The target was a bacterial isochorismatase hydrolase.

Target sequence: MVIDMQNDYLWEKRKSKFAYDTEQLVASVNRLIHEYSDSGNDVIYIRHIIQDLPTNRLLFGFSIAGTEGAELYSGVDIVSELCFDKLFGDAFTNKQLLALFRKNSYDELHICGIDEYGCVTSTACGAVKRHIPVRIIRSGTATVFTEKKAAKYRKKLETAGVEYI

Starting binder sequence: EKEILIVFHLPAEDSPDDVDDLADFVRDQVDDFVRENPNATAEVTVYRDPDTGEAYIFVRLSFQ

Backbone model:
Amino acid sequence: MVIDMQNDYLWEKRKSKFAYDTEQLVASVNRLIHEYSDSGNDVIYIRHIIQDLPTNRLLFGFSIAGTEGAELYSGVDIVSELCFDKLFGDAFTNKQLLALFRKNSYDELHICGIDEYGCVTSTACGAVKRHIPVRIIRSGTATVFTEKKAAKYRKKLETAGVEYI
Amino acid sequence: EKEILIVFHLPAEDSPDDVDDLADFVRDQVDDFVRENPNATAEVTVYRDPDTGEAYIFVRLSFQ
Repeated sequence: MVIDMQNDYLWEKRKSKFAYDTEQLVASVNRLIHEYSDSGNDVIYIRHIIQDLPTNRLLFGFSIAGTEGAELYSGVDIVSELCFDKLFGDAFTNKQLLALFRKNSYDELHICGIDEYGCVTSTACGAVKRHIPVRIIRSGTATVFTEKKAAKYRKKLETAGVEYI
Repeated sequence: EKEILIVFHLPAEDSPDDVDDLADFVRDQVDDFVRENPNATAEVTVYRDPDTGEAYIFVRLSFQ
């Protein structure tokens, strides 16, 4: 599962607070995409999508529905049509994604993408709650959050028993 | 007095954890907004209606 690898977080004109090392992160995620796809696994893409409202454009100004900024970053390799949108941190709040997991009997979920201490953590914890075996791929995730927020989310992962690989 | 009220209306079927995670995201963005707009103050309130189970995240932006 490739989480929130979108233009507004990764492209050159992104807001300065999204201080990811785009080149390094995308290279790592693309390597993982091909490794997993070549091994016969499904690669699933997730987008953070915020409803297009004037107040949301004012408060957020990123990931707004129907904008180019909300699209998957052009440097990310697309190997499947499996793409699901979410508002919440936990991707499994998307009912179609959850139905896919109920239908396809996947052995294990491996997560990469951003932010490690945001949507990645929330989705990993959401998988544990739903009895989906899950791990986070350390080389395929990154964070730009403060140590205070990172420590909070790291505790969530520990309490849920989420492992890295 | 210039105020903007932003409301996130969440159906009763959303779990408390999902509401809390969204509220954290909203609070982080509100903090960034206030930092970038020094004439603004903000209040974030989370309310769950005990009768319907619906949740609301209220963002009140106040400008000087």

All structures and effects described here are computed predictions, not measurements.

The first candidate carried Asp14Leu/Gln29Asn. In the binder, loop residue Asp14 lay against target Phe88, while helix residue Gln29 hydrogen-bonded to target Lys17 and the Leu59 backbone and touched Leu59, Phe60 and Phe62. The pair was predicted to stabilize the complex, and this candidate became the parent for further changes. Leu14 stayed on Phe88, Asn29 lost only the Leu59 contacts, and binder Asp20 and Asp24 gained polar contacts. Leucine probably suited the aromatic ring better than a carboxylate, although neither change was tested alone.

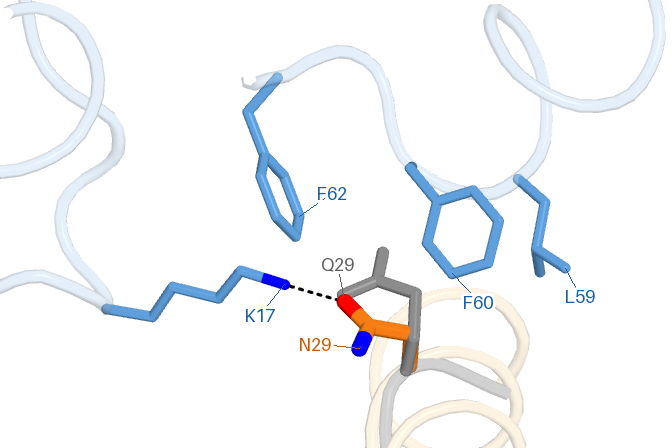
Gln29Asn is shown with target Lys17, Leu59, Phe60 and Phe62, with the old side chain gray, the new one orange and target residues blue. These views use one predicted model apiece and draw its polar contacts as dashes; a bond that most other predictions lack is treated as absent in the text.

Ser15Ala/Val30Glu altered a loop serine that grazed target Lys129 and a helix valine that rested on target Leu59. Predicted binding was much weaker, and the parent was kept. Neither new residue held a steady target contact, and binder Asp20 lost its salt bridges to target Lys152 and Lys156. A charge beside the nonpolar Leu59 may have been costly, but the loop change could have contributed.

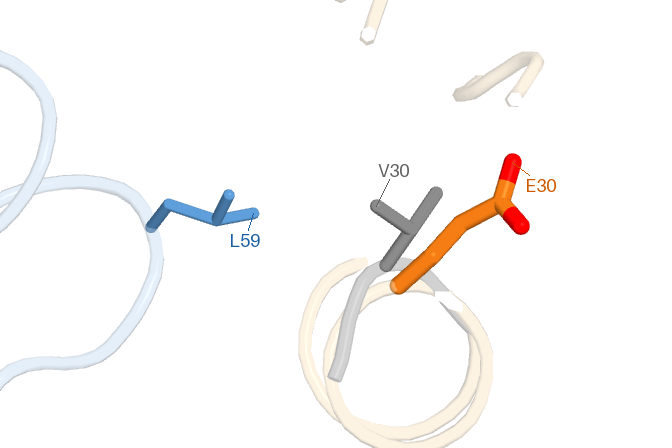
Val30Glu is shown beside target Leu59.

Leu22Phe enlarged a helix residue that contacted target Phe88. This change was expected to help greatly and was carried forward. Phe22 reached both Leu87 and Phe88 of the target, while binder Leu10 settled against Phe88 and binder Asp21 against target Tyr153. The aromatic ring likely covered this hydrophobic target loop more fully than leucine had.

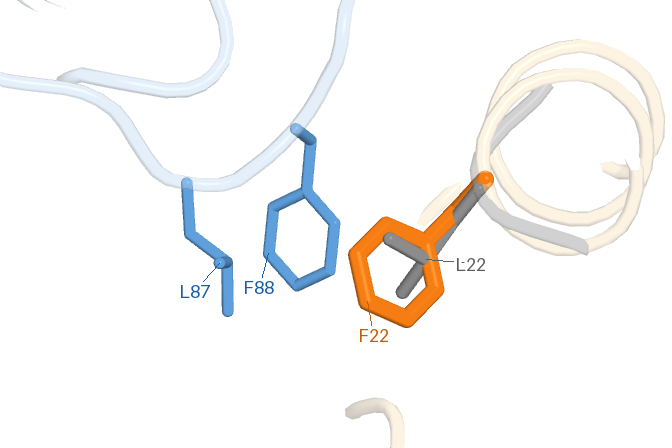
Leu22Phe is shown with target Leu87 and Phe88.

Asp18Thr removed a helix carboxylate that sat near the like charge of target Asp90. Predicted binding was essentially unchanged, and the change was not adopted. Thr18 touched target Phe88, but any benefit from that contact or from reduced repulsion was apparently small or offset.

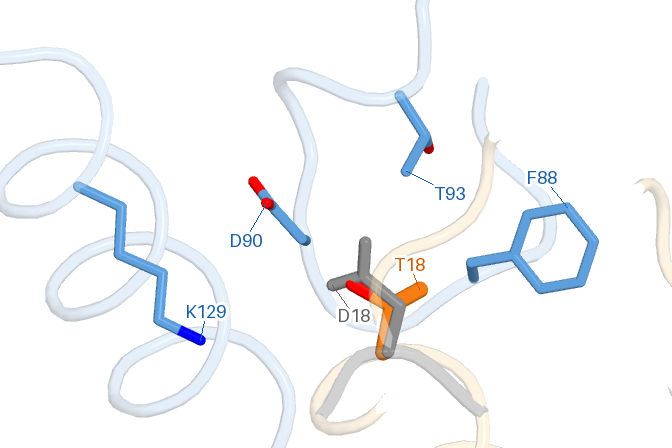
Asp18Thr is shown among target Phe88, Asp90, Thr93 and Lys129.

In the binder's first strand, Ile4Ala shortened a side chain that only brushed target Thr55 and Leu58. It was predicted to destabilize the complex, so Ile4 stayed. Ala4 had no steady target contact, and binder Asp21 no longer lay against target Tyr153. Given its marginal contacts, the isoleucine may have mattered by supporting the binder's own structure.

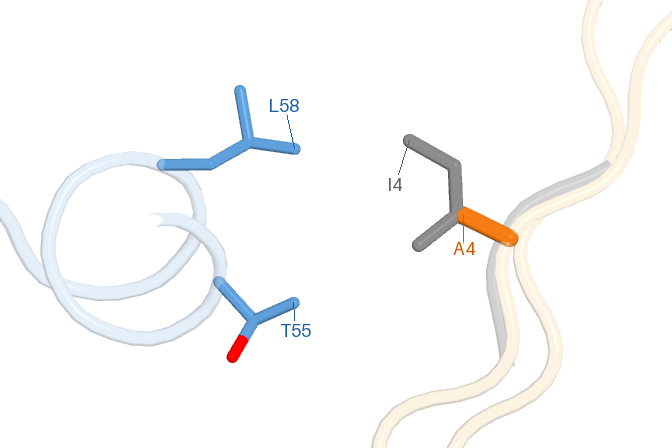
Ile4Ala is shown near target Thr55 and Leu58.

Glu1Gly/Val30Ala changed the binder's N-terminal residue, which had no lasting target contact, and the valine lying on target Leu59. Predicted binding was stronger, and both changes entered the parent. Gly1 also stayed clear of the target, and Ala30 only skimmed Leu59. The contacts did not explain the gain, which could not be assigned to either change.

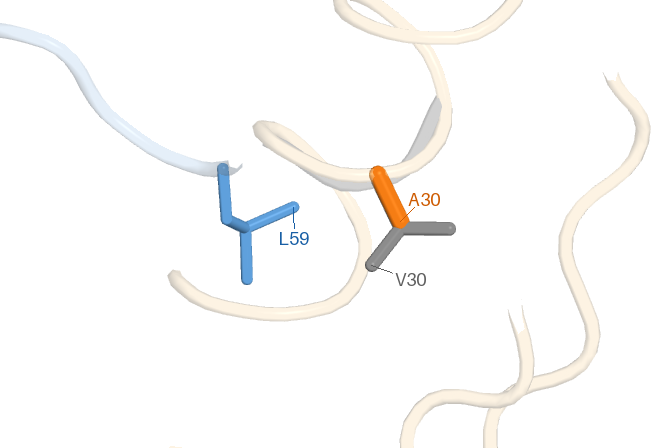
Val30Ala is shown beside target Leu59.

Asp28Ser replaced a helix residue that formed a salt bridge with target Lys149. The change was expected to make little difference, and the parent was retained. Ser28 made only glancing contact with the lysine, and binder Asp24 lost its packing against target Tyr153. The salt bridge probably contributed little, as is common for ion pairs exposed to water.

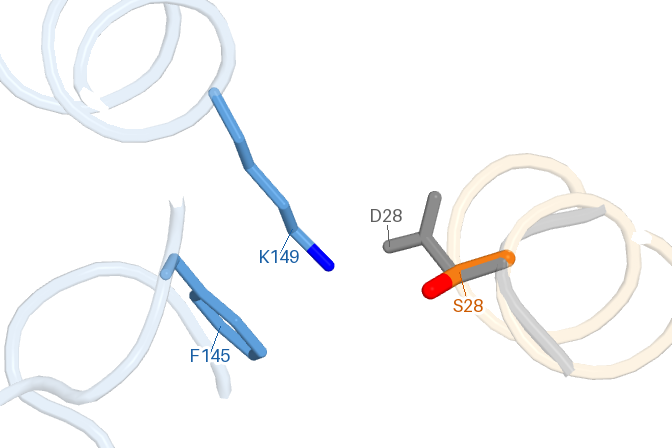
Asp28Ser is shown with target Phe145 and Lys149.

The next candidate was Leu14Phe/Asp24Tyr. In the parent, Leu14 touched target Phe88 and Thr93, while helix residue Asp24 paired with target Lys152 and both hydrogen-bonded to and lay against Tyr153. Together the changes were expected to hurt, and they were dropped. Phe14 kept the same partners, and Tyr24 touched Lys152 and Tyr153 without either polar interaction. Those losses, the added bulk at position 14, or both could have been responsible.

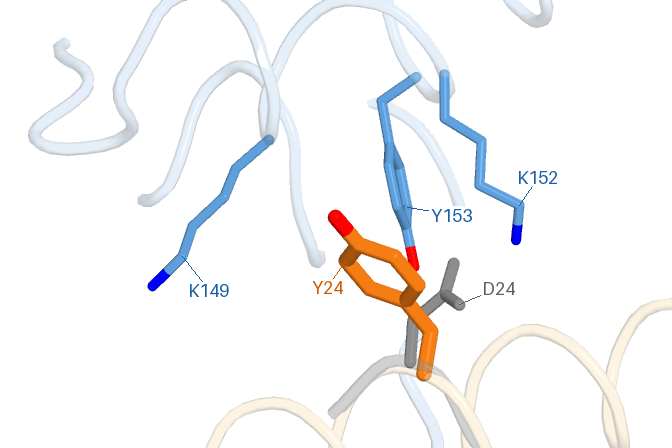
Asp24Tyr is shown with target Lys149, Lys152 and Tyr153.

Asp21Leu/Val59Trp replaced a helix aspartate that hydrogen-bonded to target Ser122 and paired with Lys156, along with a third-strand valine just within reach of target Leu59. The combination was predicted to destabilize the complex severely and was not kept. Leu21 met target Gly118 and Tyr153, and binder Trp59 leaned on target Leu59. Salt bridges from binder Glu13 to target Lys95 and from binder Asp17 to target Lys129 disappeared. The new nonpolar contacts seemingly could not compensate for the lost polar ones.

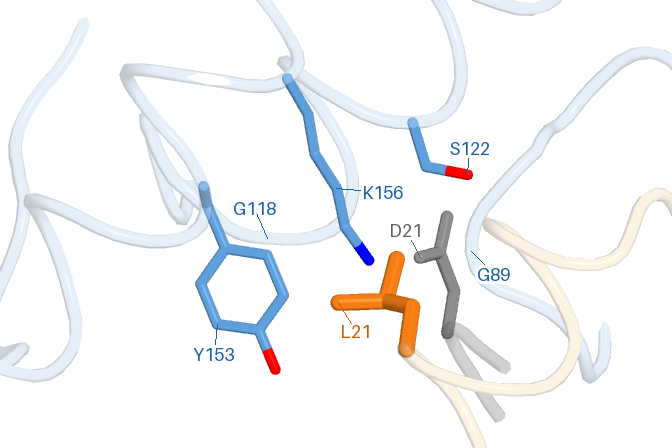
Asp21Leu is shown among target Gly89, Gly118, Ser122, Tyr153 and Lys156.

Asp21Leu/Asp32Trp again replaced the partner of target Ser122 and Lys156, this time with a helix aspartate that paired with target Lys17. Predicted binding was weaker, leaving the parent in place. Leu21 contacted target Ser122 and Tyr153, Trp32 lay along Lys17, and the salt bridges of binder Glu13 and Asp17 were again lost. The recurring pattern implicated Asp21Leu, although it was never tested alone.

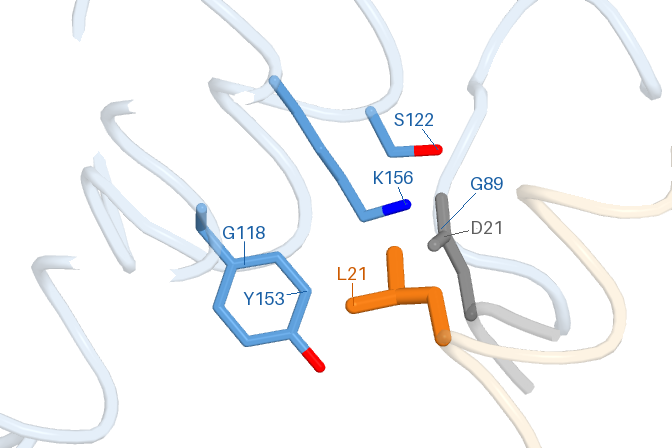
Asp21Leu is shown in this candidate with target Gly89, Gly118, Ser122, Tyr153 and Lys156.

Leu10Phe/Asn29Ile changed a first-strand leucine resting on target Phe88 and the asparagine that hydrogen-bonded to target Lys17 and touched Phe60 and Phe62. The pair was expected to hurt considerably and was set aside. Phe10 remained on Phe88, while Ile29 added contact with target Leu59 but gave up the hydrogen bond. Binder Glu13 also lost its salt bridge. Loss of polarity at position 29 and crowding around Phe88 were both plausible causes.

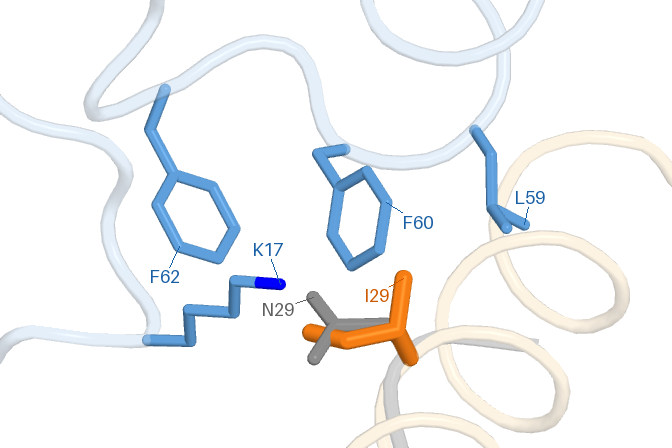
Asn29Ile is shown with target Lys17, Leu59, Phe60 and Phe62.

Phe25Leu removed a ring on the binder helix that nestled among target His48, Ile50, Phe60 and Phe62. The change was predicted to destabilize the complex, and Phe25 was retained. Of those partners, Leu25 reached only Phe60, suggesting that leucine was too small to fill this largely aromatic pocket.

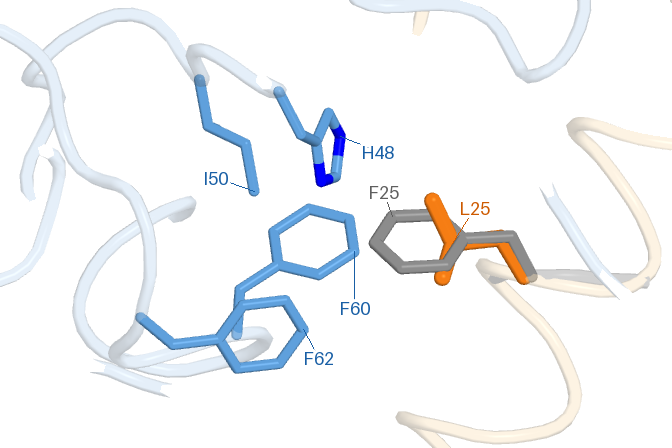
Phe25Leu is shown among target His48, Ile50, Phe60 and Phe62.

Ile6Gln/Val59Tyr altered two binder strand residues: Ile6 sat against target Thr55 and Leu59, and the valine lightly touched that same leucine. Predicted binding was far weaker, and neither change was kept. Gln6 hydrogen-bonded to target Thr55, and binder Tyr59 to Thr55 and Asn56, while also lying against target Thr55 and Leu59. These bonds may not have repaid the cost of removing polar groups from water and losing the isoleucine's packing.

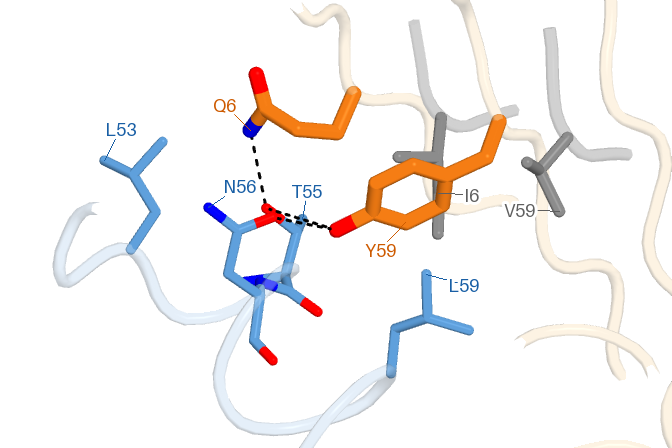
Ile6Gln/Val59Tyr is shown with target Leu53, Thr55, Asn56 and Leu59.

Asp20Glu lengthened an acidic helix residue that bridged target Lys152 and Lys156. The predicted effect was about neutral, so the parent stood. Glu20 paired with Lys152 alone, and binder Asp24 and Phe25 lost some packing. Retaining a negative charge near these lysines may have mattered more than its exact placement.

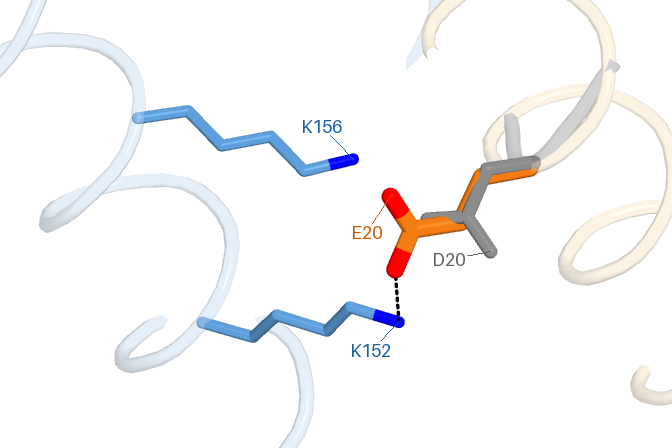
Asp20Glu is shown with target Lys152 and Lys156.

Leu14Phe was then made alone, at the loop leucine touching target Phe88 and Thr93. It was expected to hurt and was not adopted. Phe14 contacted the same residues and gained no others, so the rigid ring perhaps fitted less well. This change could have accounted for the Leu14Phe/Asp24Tyr result, leaving the effect of Asp24Tyr uncertain.

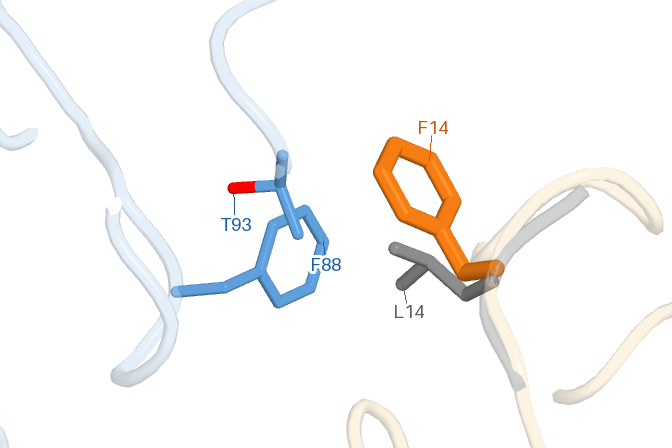
Leu14Phe is shown beside target Phe88 and Thr93.

Asn29Trp placed an indole where the parent's asparagine bonded to target Lys17 and met Phe60 and Phe62. The change was predicted to destabilize the complex greatly, and Asn29 remained. Trp29 spread across target Lys15, Lys17, Phe18, Phe60 and Phe62 but lacked the hydrogen bond, and binder Phe25 lost touch with target Ile50. Consistent with the Asn29Ile candidate, this site appeared to prefer a compact polar residue.

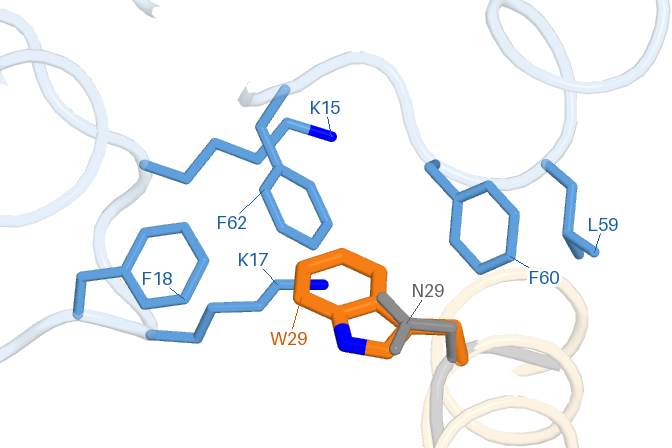
Asn29Trp is shown among target Lys15, Lys17, Phe18, Leu59, Phe60 and Phe62.

Phe25Tyr/Ala30Tyr added a hydroxyl to the ring seated among target His48, Ile50, Phe60 and Phe62, and enlarged the alanine that skimmed target Leu59. With predicted binding much weaker, this candidate was discarded. Tyr25 hydrogen-bonded to His48 but lost Ile50 and Phe62, and Tyr30 still hardly reached Leu59. Binder Asp17, Asp21 and Asp24 each lost a polar contact, although Asp21 gained another. Either tyrosine might have shifted the helix on the target.

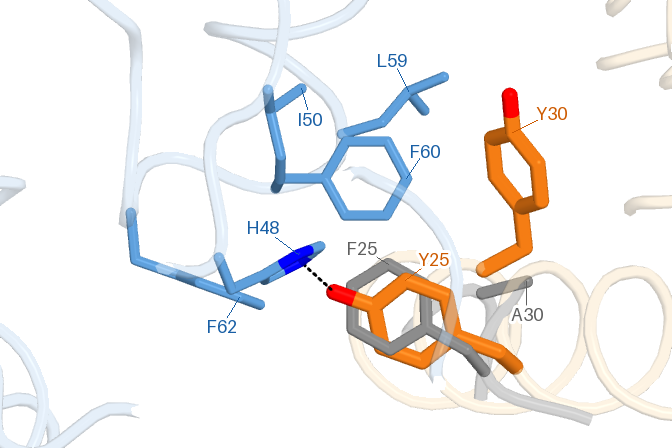
Phe25Tyr/Ala30Tyr is shown with target His48, Ile50, Leu59, Phe60 and Phe62.

Ile6Gln on its own replaced the strand isoleucine lying against target Thr55 and Leu59. It was expected to hurt severely, and the parent was kept. Gln6 hydrogen-bonded to target Thr55 and Asn56 but left Leu59, while binder Glu13 lost its salt bridge and Asp24 its contacts with target Tyr153. Position 6 therefore seemed to need a hydrophobic side chain, and Val59Tyr was not required for the earlier decline.

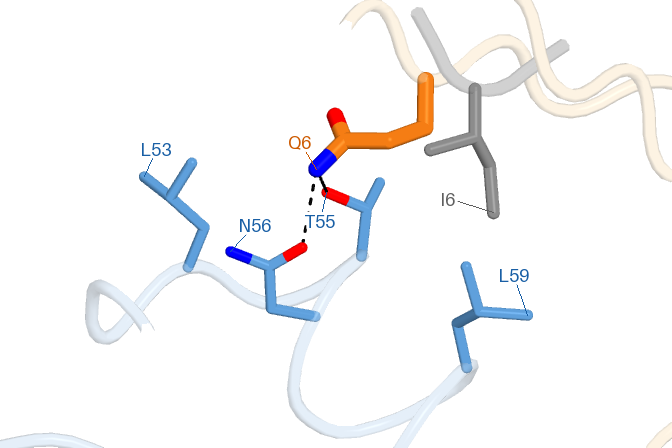
Ile6Gln is shown with target Leu53, Thr55, Asn56 and Leu59.

The best design overall carried Glu1Gly/Asp14Leu/Leu22Phe/Gln29Asn/Val30Ala. Its predicted binding was far stronger than that of the starting binder, and its interface was modelled with confidence.

Final binder sequence: GKEILIVFHLPAELSPDDVDDFADFVRDNADDFVRENPNATAEVTVYRDPDTGEAYIFVRLSFQ

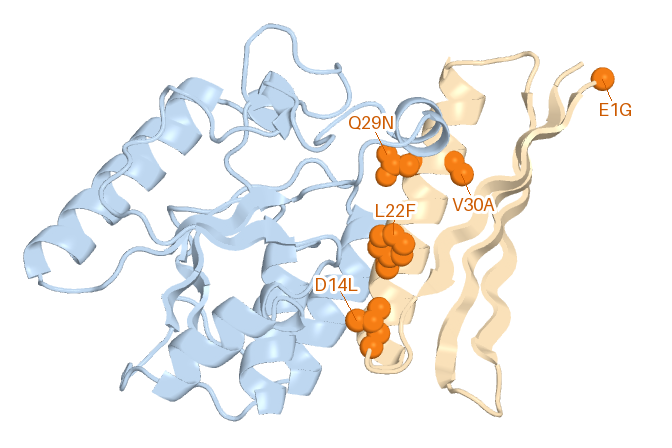
The whole final complex is shown with the target pale blue, the binder pale orange and the side chains that differ from the start as orange spheres.

Taken together, the predictions favored a binder that covered two hydrophobic patches on the target. At target Leu87 and Phe88, they favored binder Phe22, the clearest single gain, flanked by leucines at positions 10 and 14. At the patch around target Leu59, Phe60 and Phe62, they favored nonpolar Ile6 and aromatic Phe25, with Ile4 retained at the edge. Binder Phe8 and Phe33 also contacted this patch but were not varied. Nearby, the best candidates had a compact amide at position 29, bonded to target Lys17, and a small residue at position 30.

Around these patches, acidic binder residues faced target lysines. Binder Asp21, which engaged target Ser122 and Lys156, appeared the most worth preserving, though only paired changes supported this, whereas position 20 tolerated glutamate and position 28 serine. The predictions argued against glutamine at position 6, a smaller side chain at 4 or 25, and aromatic bulk at 14 or 29, even where such changes added hydrogen bonds or new contacts.